Target, a DNA-binding XRE family transcriptional regulator from Kaistia: MMSFVDVPTTTVVEGDTDPALADRVMAGRLQGVSALQALREARALSTTTLARLSGVAHDEIVAAESGKPIGVVERQALAAALDVPADMIKA

Starting design, a 90-residue minibinder: SEEEKKLIEFLKKLIEAAKELLKEYENGASEEEVKKKAEEIKAKIKEEYPEDLKNSKARTVANALFGGDLKALKKAIKAFKAAVKELEAQ

Predicted complex (target, then binder):
């Protein structure tokens, strides 16, 4: 809880969900952009770079951004590479 | 299925090898030494487990753990442990 007399430990951004990422995902959804694409673009990564960092095949990333379901292993790999909570990426 | 059980057991082997690599890094091995060891582990896996690597999920995990960014290794290990738990629950 934030109070006017006492700001706890400054900021709690480490370890917590980044609100700007959630906003980017919501804005992308309104424009028909998948959560994965919105998160990748928020990190300024190409699909090729994300493939290299995550180990997920480039074709699988492209398909996932076009709406194909993402498997458990791929979701965790992509989340780790993007440094986002895995639940922000639909499985 | 029997294929899924084999995949899960192989992923666990990869994760254990990555944990040993992370331990070396955290104990002060240089990045160059750790990257060289990661490439050696990946080559050994390709030699010893070619059939397991026909599965694309196994290749994804191996590439992420042994061909990726060392600074992200600890996070990748946590992610793939979570993935294994999720697969076991299905």

The site is mainly the target's helical stretch from Val72 to Ala81, with Leu53, Ser54 and nearby loops. From the binder's fourth helix, Lys57 and Thr60 reach target Val73, Glu74, Gly55 and Val56. Its fifth helix runs along the site, with salt bridges to target Asp83 and Arg75 at either end.

All structures and binding outcomes here are computed, not measured. Each step makes substitutions in the template, the best binder so far, and is compared with it.

The first step changes alanine 82, which grazes target Gln76, to glutamate. Predicted binding is improved, and this becomes the template. Glu82 rests against Gln76, and binder Leu87 now meets target Val72. The longer side chain probably covers a polar surface that alanine hardly reaches.

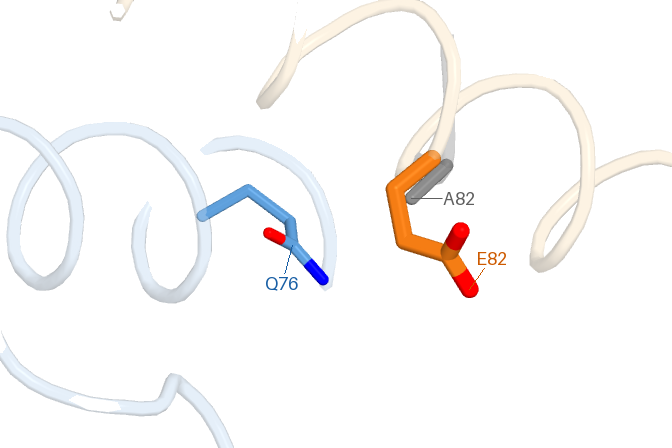
Alanine 82 to glutamate beside target Gln76, with the old side chain gray, the new one orange and target residues blue. Here and below, any dashes link polar atoms that lie close in one sampled model; some don't hold up in repeat predictions, and the text doesn't count them.

Glutamate 86 to tyrosine replaces a residue that touches target Val72, forms a salt bridge with Arg75 and hydrogen-bonds to Gln76. The variant is predicted to bind more weakly and is dropped. Tyr86 keeps only the Val72 contact, suggesting that a neutral ring cannot replace the carboxylate's polar interactions.

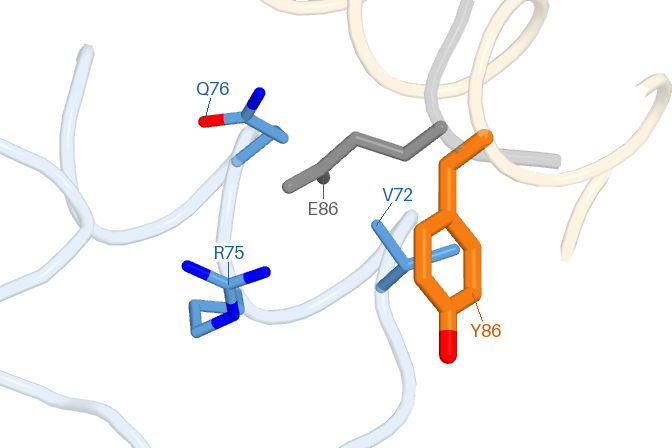
Glutamate 86 to tyrosine, with target Val72, Arg75 and Gln76.

Next come alanine 72 to leucine and lysine 81 to glutamine, neither original residue being in steady contact with the target. Computed binding goes up, and both enter the template. Leu72 reaches target Leu53, while Gln81 stays clear. The new hydrophobic contact is a plausible cause, but neither substitution is tested alone.

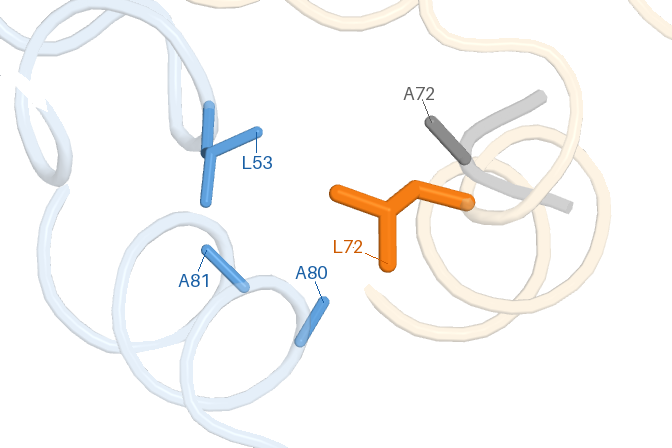
Alanine 72 to leucine, with target Leu53, Ala80 and Ala81.

Tyrosine 49, a loop residue with no lasting target contact, is changed to histidine. Predicted binding is essentially unchanged, so the template stands. Histidine also stays off the interface, which likely explains the indifference.

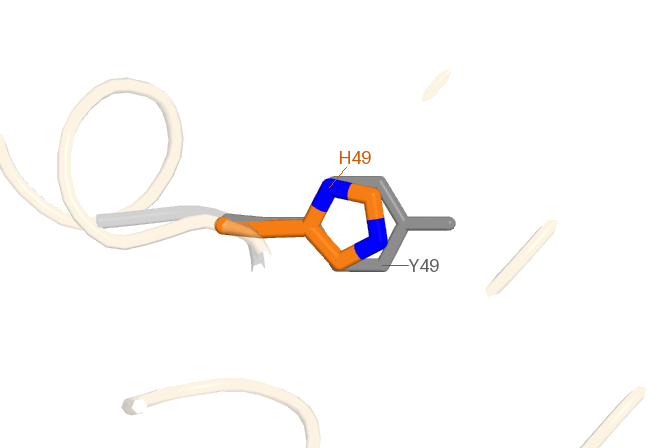
Tyrosine 49 to histidine, with no target residue near enough to draw.

Alanine 64 to glycine alters a fourth-helix residue that brushes target Ser54 and Gly55. The variant performs about equally in silico and is not kept. Glycine brushes the same residues. Binder Thr60 loses its hydrogen bond and Leu87 its contact, while Thr60 gains target Val73 and binder Asn63 gains Gly55, shifts that may cancel.

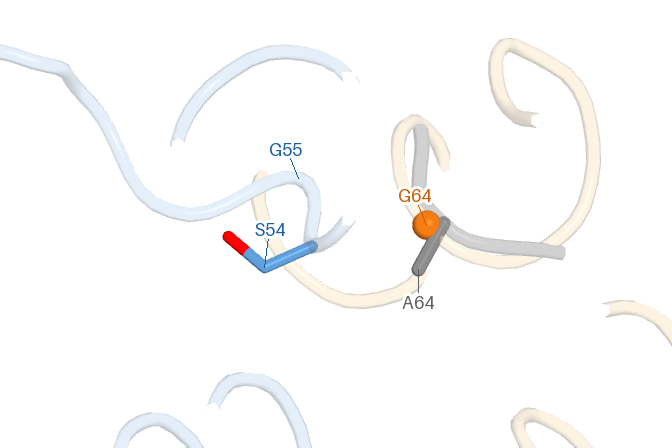
Alanine 64 to glycine, with target Ser54 and Gly55.

The next step combines lysine 57 to leucine with glutamate 82 to alanine. The lysine lies against target Val73 and pairs with Glu74, and the glutamate touches Gln76. Computed binding goes down sharply, and the pair is rejected. The new residues still touch Val73 and Gln76, but the Glu74 salt bridge is gone. Despite some new contacts elsewhere, binder Lys75 also loses target Asp83, and binder Phe80 loses Ala77. Removing the charge at 57 and undoing the first step may both contribute.

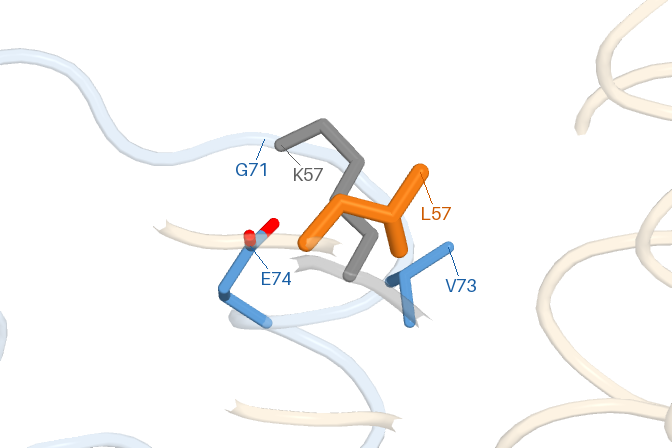
Lysine 57 to leucine, with target Gly71, Val73 and Glu74.

Phenylalanine 80, which sits against target Ala77, becomes methionine. This is expected to reduce affinity greatly, and phenylalanine stays. Met80 makes no steady contact, and binder Thr60 loses its hydrogen bond to target Gly55. A rigid ring seems to fill this space in a way that a flexible chain cannot.

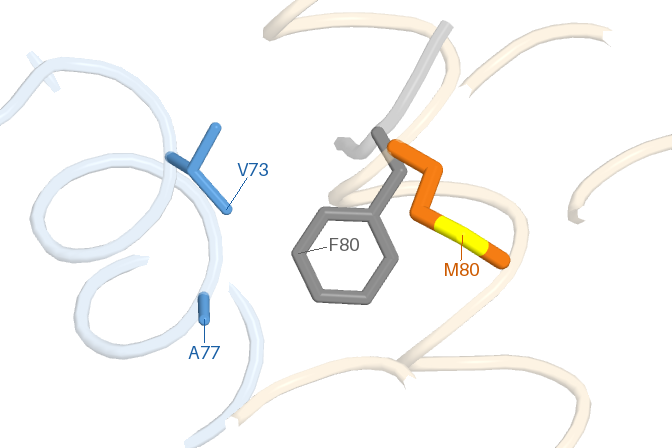
Phenylalanine 80 to methionine, with target Val73 and Ala77.

Alanine 64 to threonine, at the edge of target Ser54 and Gly55, is paired with glutamate 86 to glutamine, beside target Val72 and Arg75. The pair underperforms in silico and is set aside. Thr64 gains a hydrogen bond to the Ser54 backbone, but Gln86 cannot keep the salt bridge. Binder Leu72 trades target Leu53 for Ala80, and binder Leu87 leaves Val72. The lost charge is a likely cause, as with tyrosine at 86, though threonine may share the blame.

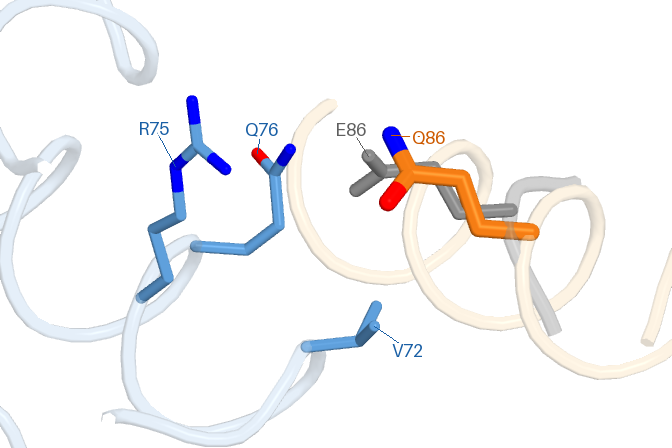
Glutamate 86 to glutamine, with target Val72, Arg75 and Gln76.

Threonine 60 to aspartate comes with alanine 64 to asparagine. The threonine hydrogen-bonds to the backbone of target Gly55 and nestles against Gly55 and Val56, while the alanine skims Ser54 and Gly55. Predicted binding is reduced, leaving the template as it was. The binder shifts: Asp60 hardly reaches Gly55, and Asn64 takes over the hydrogen bond. Binder Lys57 trades target Val73 for a salt bridge with Glu60, and binder Phe80 leaves Ala77. Aspartate may suit this partly nonpolar spot poorly, but its effect is not isolated.

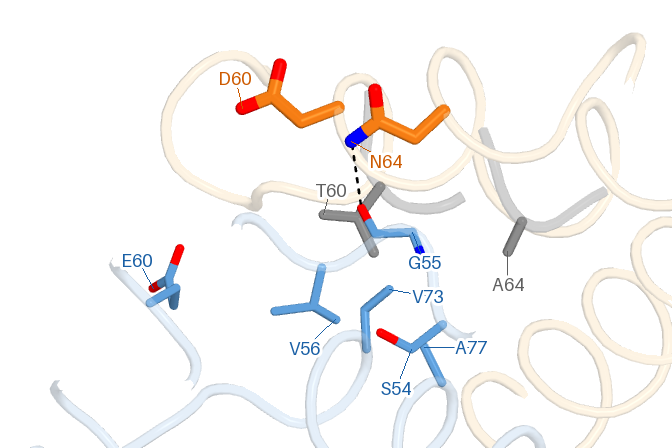
Threonine 60 to aspartate and alanine 64 to asparagine, with target Ser54, Gly55, Val56, Glu60, Val73 and Ala77.

Phenylalanine 80 to tyrosine adds a hydroxyl to the ring facing target Ala77. The variant is predicted to bind far more weakly and is discarded. No reliable bound arrangement emerges, so contacts offer no explanation. The space may be too tight or too nonpolar for a hydroxyl.

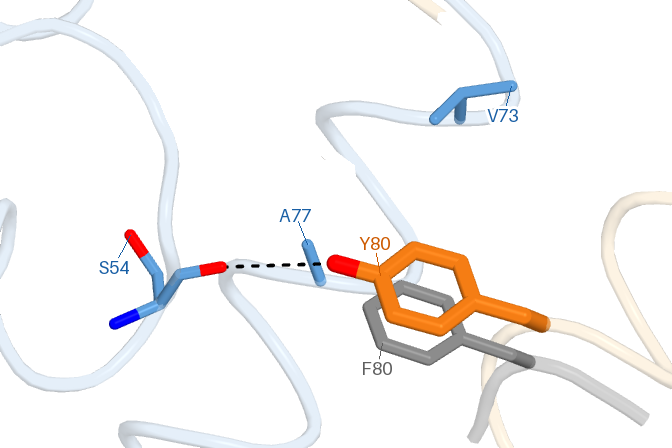
Phenylalanine 80 to tyrosine, with target Ser54, Val73 and Ala77.

Alanine 79, in contact with target Gln76, is changed to histidine. Computed binding holds roughly level, and the template is retained. His79 hydrogen-bonds to Gln76 and extends to target Ala79 and Ala80. Binder Leu72 and Ala83 lose target Leu53 and Val73 respectively, perhaps offsetting the gain.

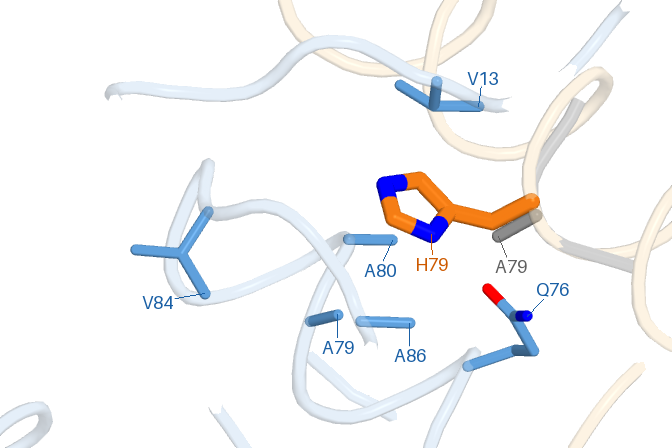
Alanine 79 to histidine, with target Val13, Gln76, Ala79, Ala80, Val84 and Ala86.

Alanine 83 to isoleucine is tried with glutamate 86 to glutamine. The alanine lies against target Val73 and Gln76, and the glutamate against Val72 and Arg75. Predicted binding is greatly reduced, and neither is kept. The model finds no convincing placement for the binder. Gln86 appeared in a milder loss earlier, so crowding by the branched isoleucine is a reasonable, unproven suspicion.

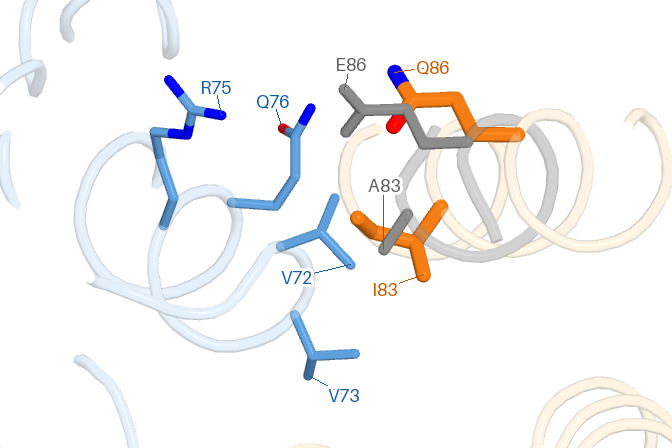
Alanine 83 to isoleucine and glutamate 86 to glutamine, with target Val72, Val73, Arg75 and Gln76.

Alanine 79 to glutamine returns to the position beside target Gln76. Expected affinity hardly moves, so alanine remains. Gln79 hydrogen-bonds to Gln76 and touches target Ala80, but the Leu53 and Val73 contacts lost with histidine go again. A hydrogen bond from here to Gln76 apparently brings no net benefit.

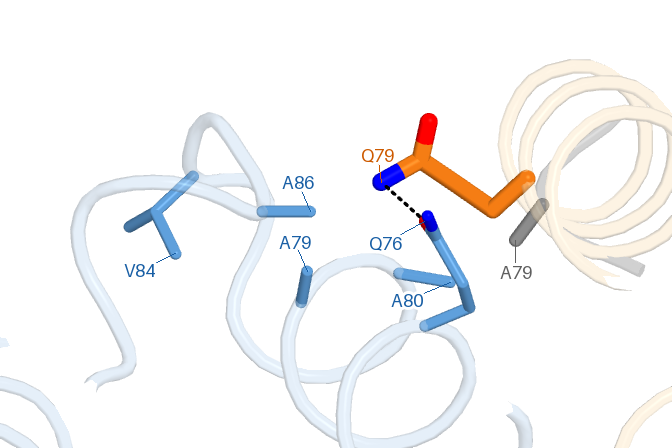
Alanine 79 to glutamine, with target Gln76, Ala79, Ala80, Val84 and Ala86.

Threonine 60 to tryptophan, facing target Gly55 and Val56, accompanies aspartate 69 to histidine, in a loop touching target Leu53. The pair underperforms badly in silico and is dropped. The modelled complex is too uncertain to interpret. Tryptophan may be too bulky so near the target's backbone, though histidine could also contribute.

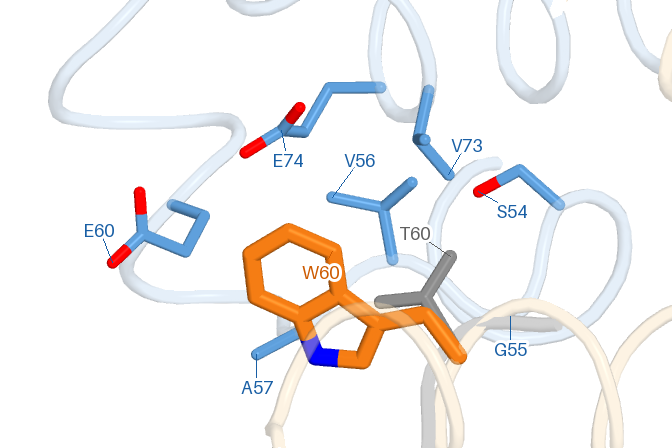
Threonine 60 to tryptophan, with target Ser54, Gly55, Val56, Ala57, Glu60, Val73 and Glu74.

Lysine 57 to phenylalanine replaces the partner of target Val73 and Glu74, this time with no other substitution. Computed binding falls steeply, and lysine stays. No trustworthy complex is predicted. Like leucine, phenylalanine cannot pair with Glu74, which suggests that this position needs charge as well as a nonpolar stem.

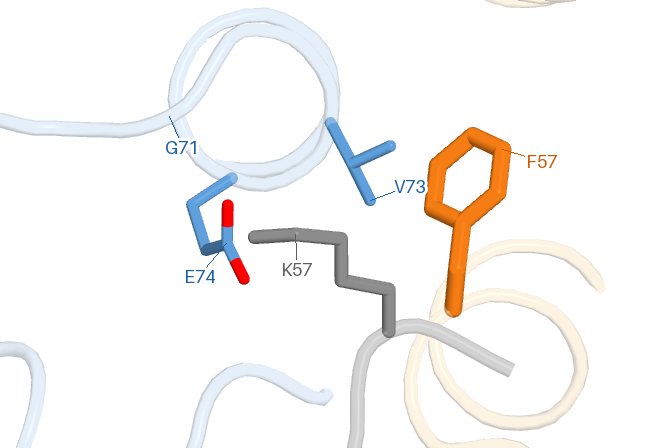
Lysine 57 to phenylalanine, with target Gly71, Val73 and Glu74.

Alanine 76 to phenylalanine is combined with alanine 79 to tyrosine. The first alanine just reaches target Ala80, and the second touches Gln76. The variant is predicted to bind more tightly and becomes the template. Phe76 covers target Ser54, Ala77 and Ala80. Tyr79 lies across target Glu14, Gln76, Ala79 and Ala80, and hydrogen-bonds to the backbone of Glu14, Gly15 and Val84. The Leu53 and Val73 contacts of binder Leu72 and Ala83 lapse again. The rings probably outweigh this by covering small side chains and reaching loop backbone, though their separate shares are unknown.

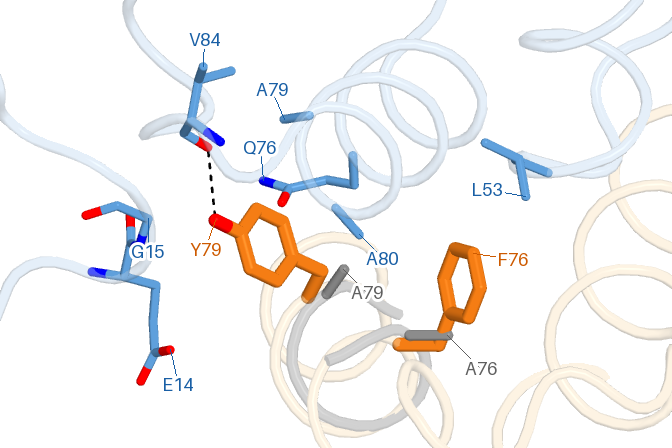
Alanine 79 to tyrosine and alanine 76 to phenylalanine, with target Glu14, Gly15, Leu53, Gln76, Ala79, Ala80 and Val84.

That template is the best design overall: SEEEKKLIEFLKKLIEAAKELLKEYENGASEEEVKKKAEEIKAKIKEEYPEDLKNSKARTVANALFGGDLKLLKKFIKYFQEAVKELEAQ

It carries Leu72, Phe76, Tyr79, Gln81 and Glu82, and is predicted to bind far more tightly than the start. Its confidently modelled interface also includes a salt bridge from binder Lys78 to target Glu14.

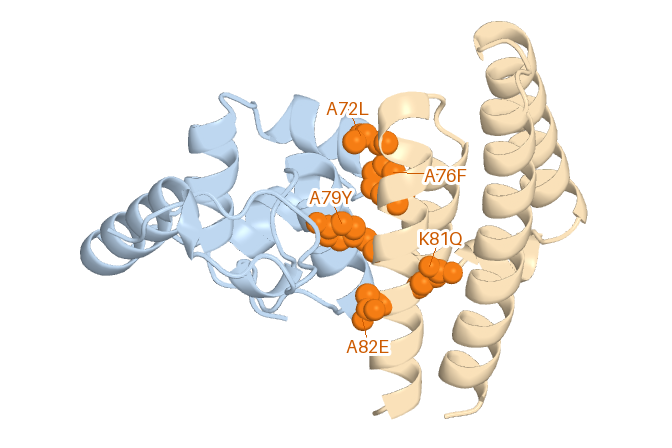
The final complex, with the target pale blue, the binder pale orange and side chains that differ from the start as orange spheres.

Against this target, the predictions favor an aromatic center with complementary charges around it. Binder position 80 wants phenylalanine over target Ala77, with neither methionine nor tyrosine serving. Phenylalanine 76 and tyrosine 79 are favored together, covering the alanine-rich surface and reaching the adjoining loops. Binder Lys57 and Glu86 should keep their charges opposite target Glu74 and Arg75, and Glu82 is preferred to alanine beside target Gln76. Binder Lys75 and Lys78 also form salt bridges, but are untested. Leu72 and Gln81 help as a pair, although the Leu53 contact does not last.

On the less certain evidence of paired substitutions, binder positions 60 and 83 are best left as threonine and alanine, avoiding bulk at either and negative charge at 60. Extra hydrogen bonds from binder position 64, or from 79 to target Gln76, bring no predicted gain in the variants tried.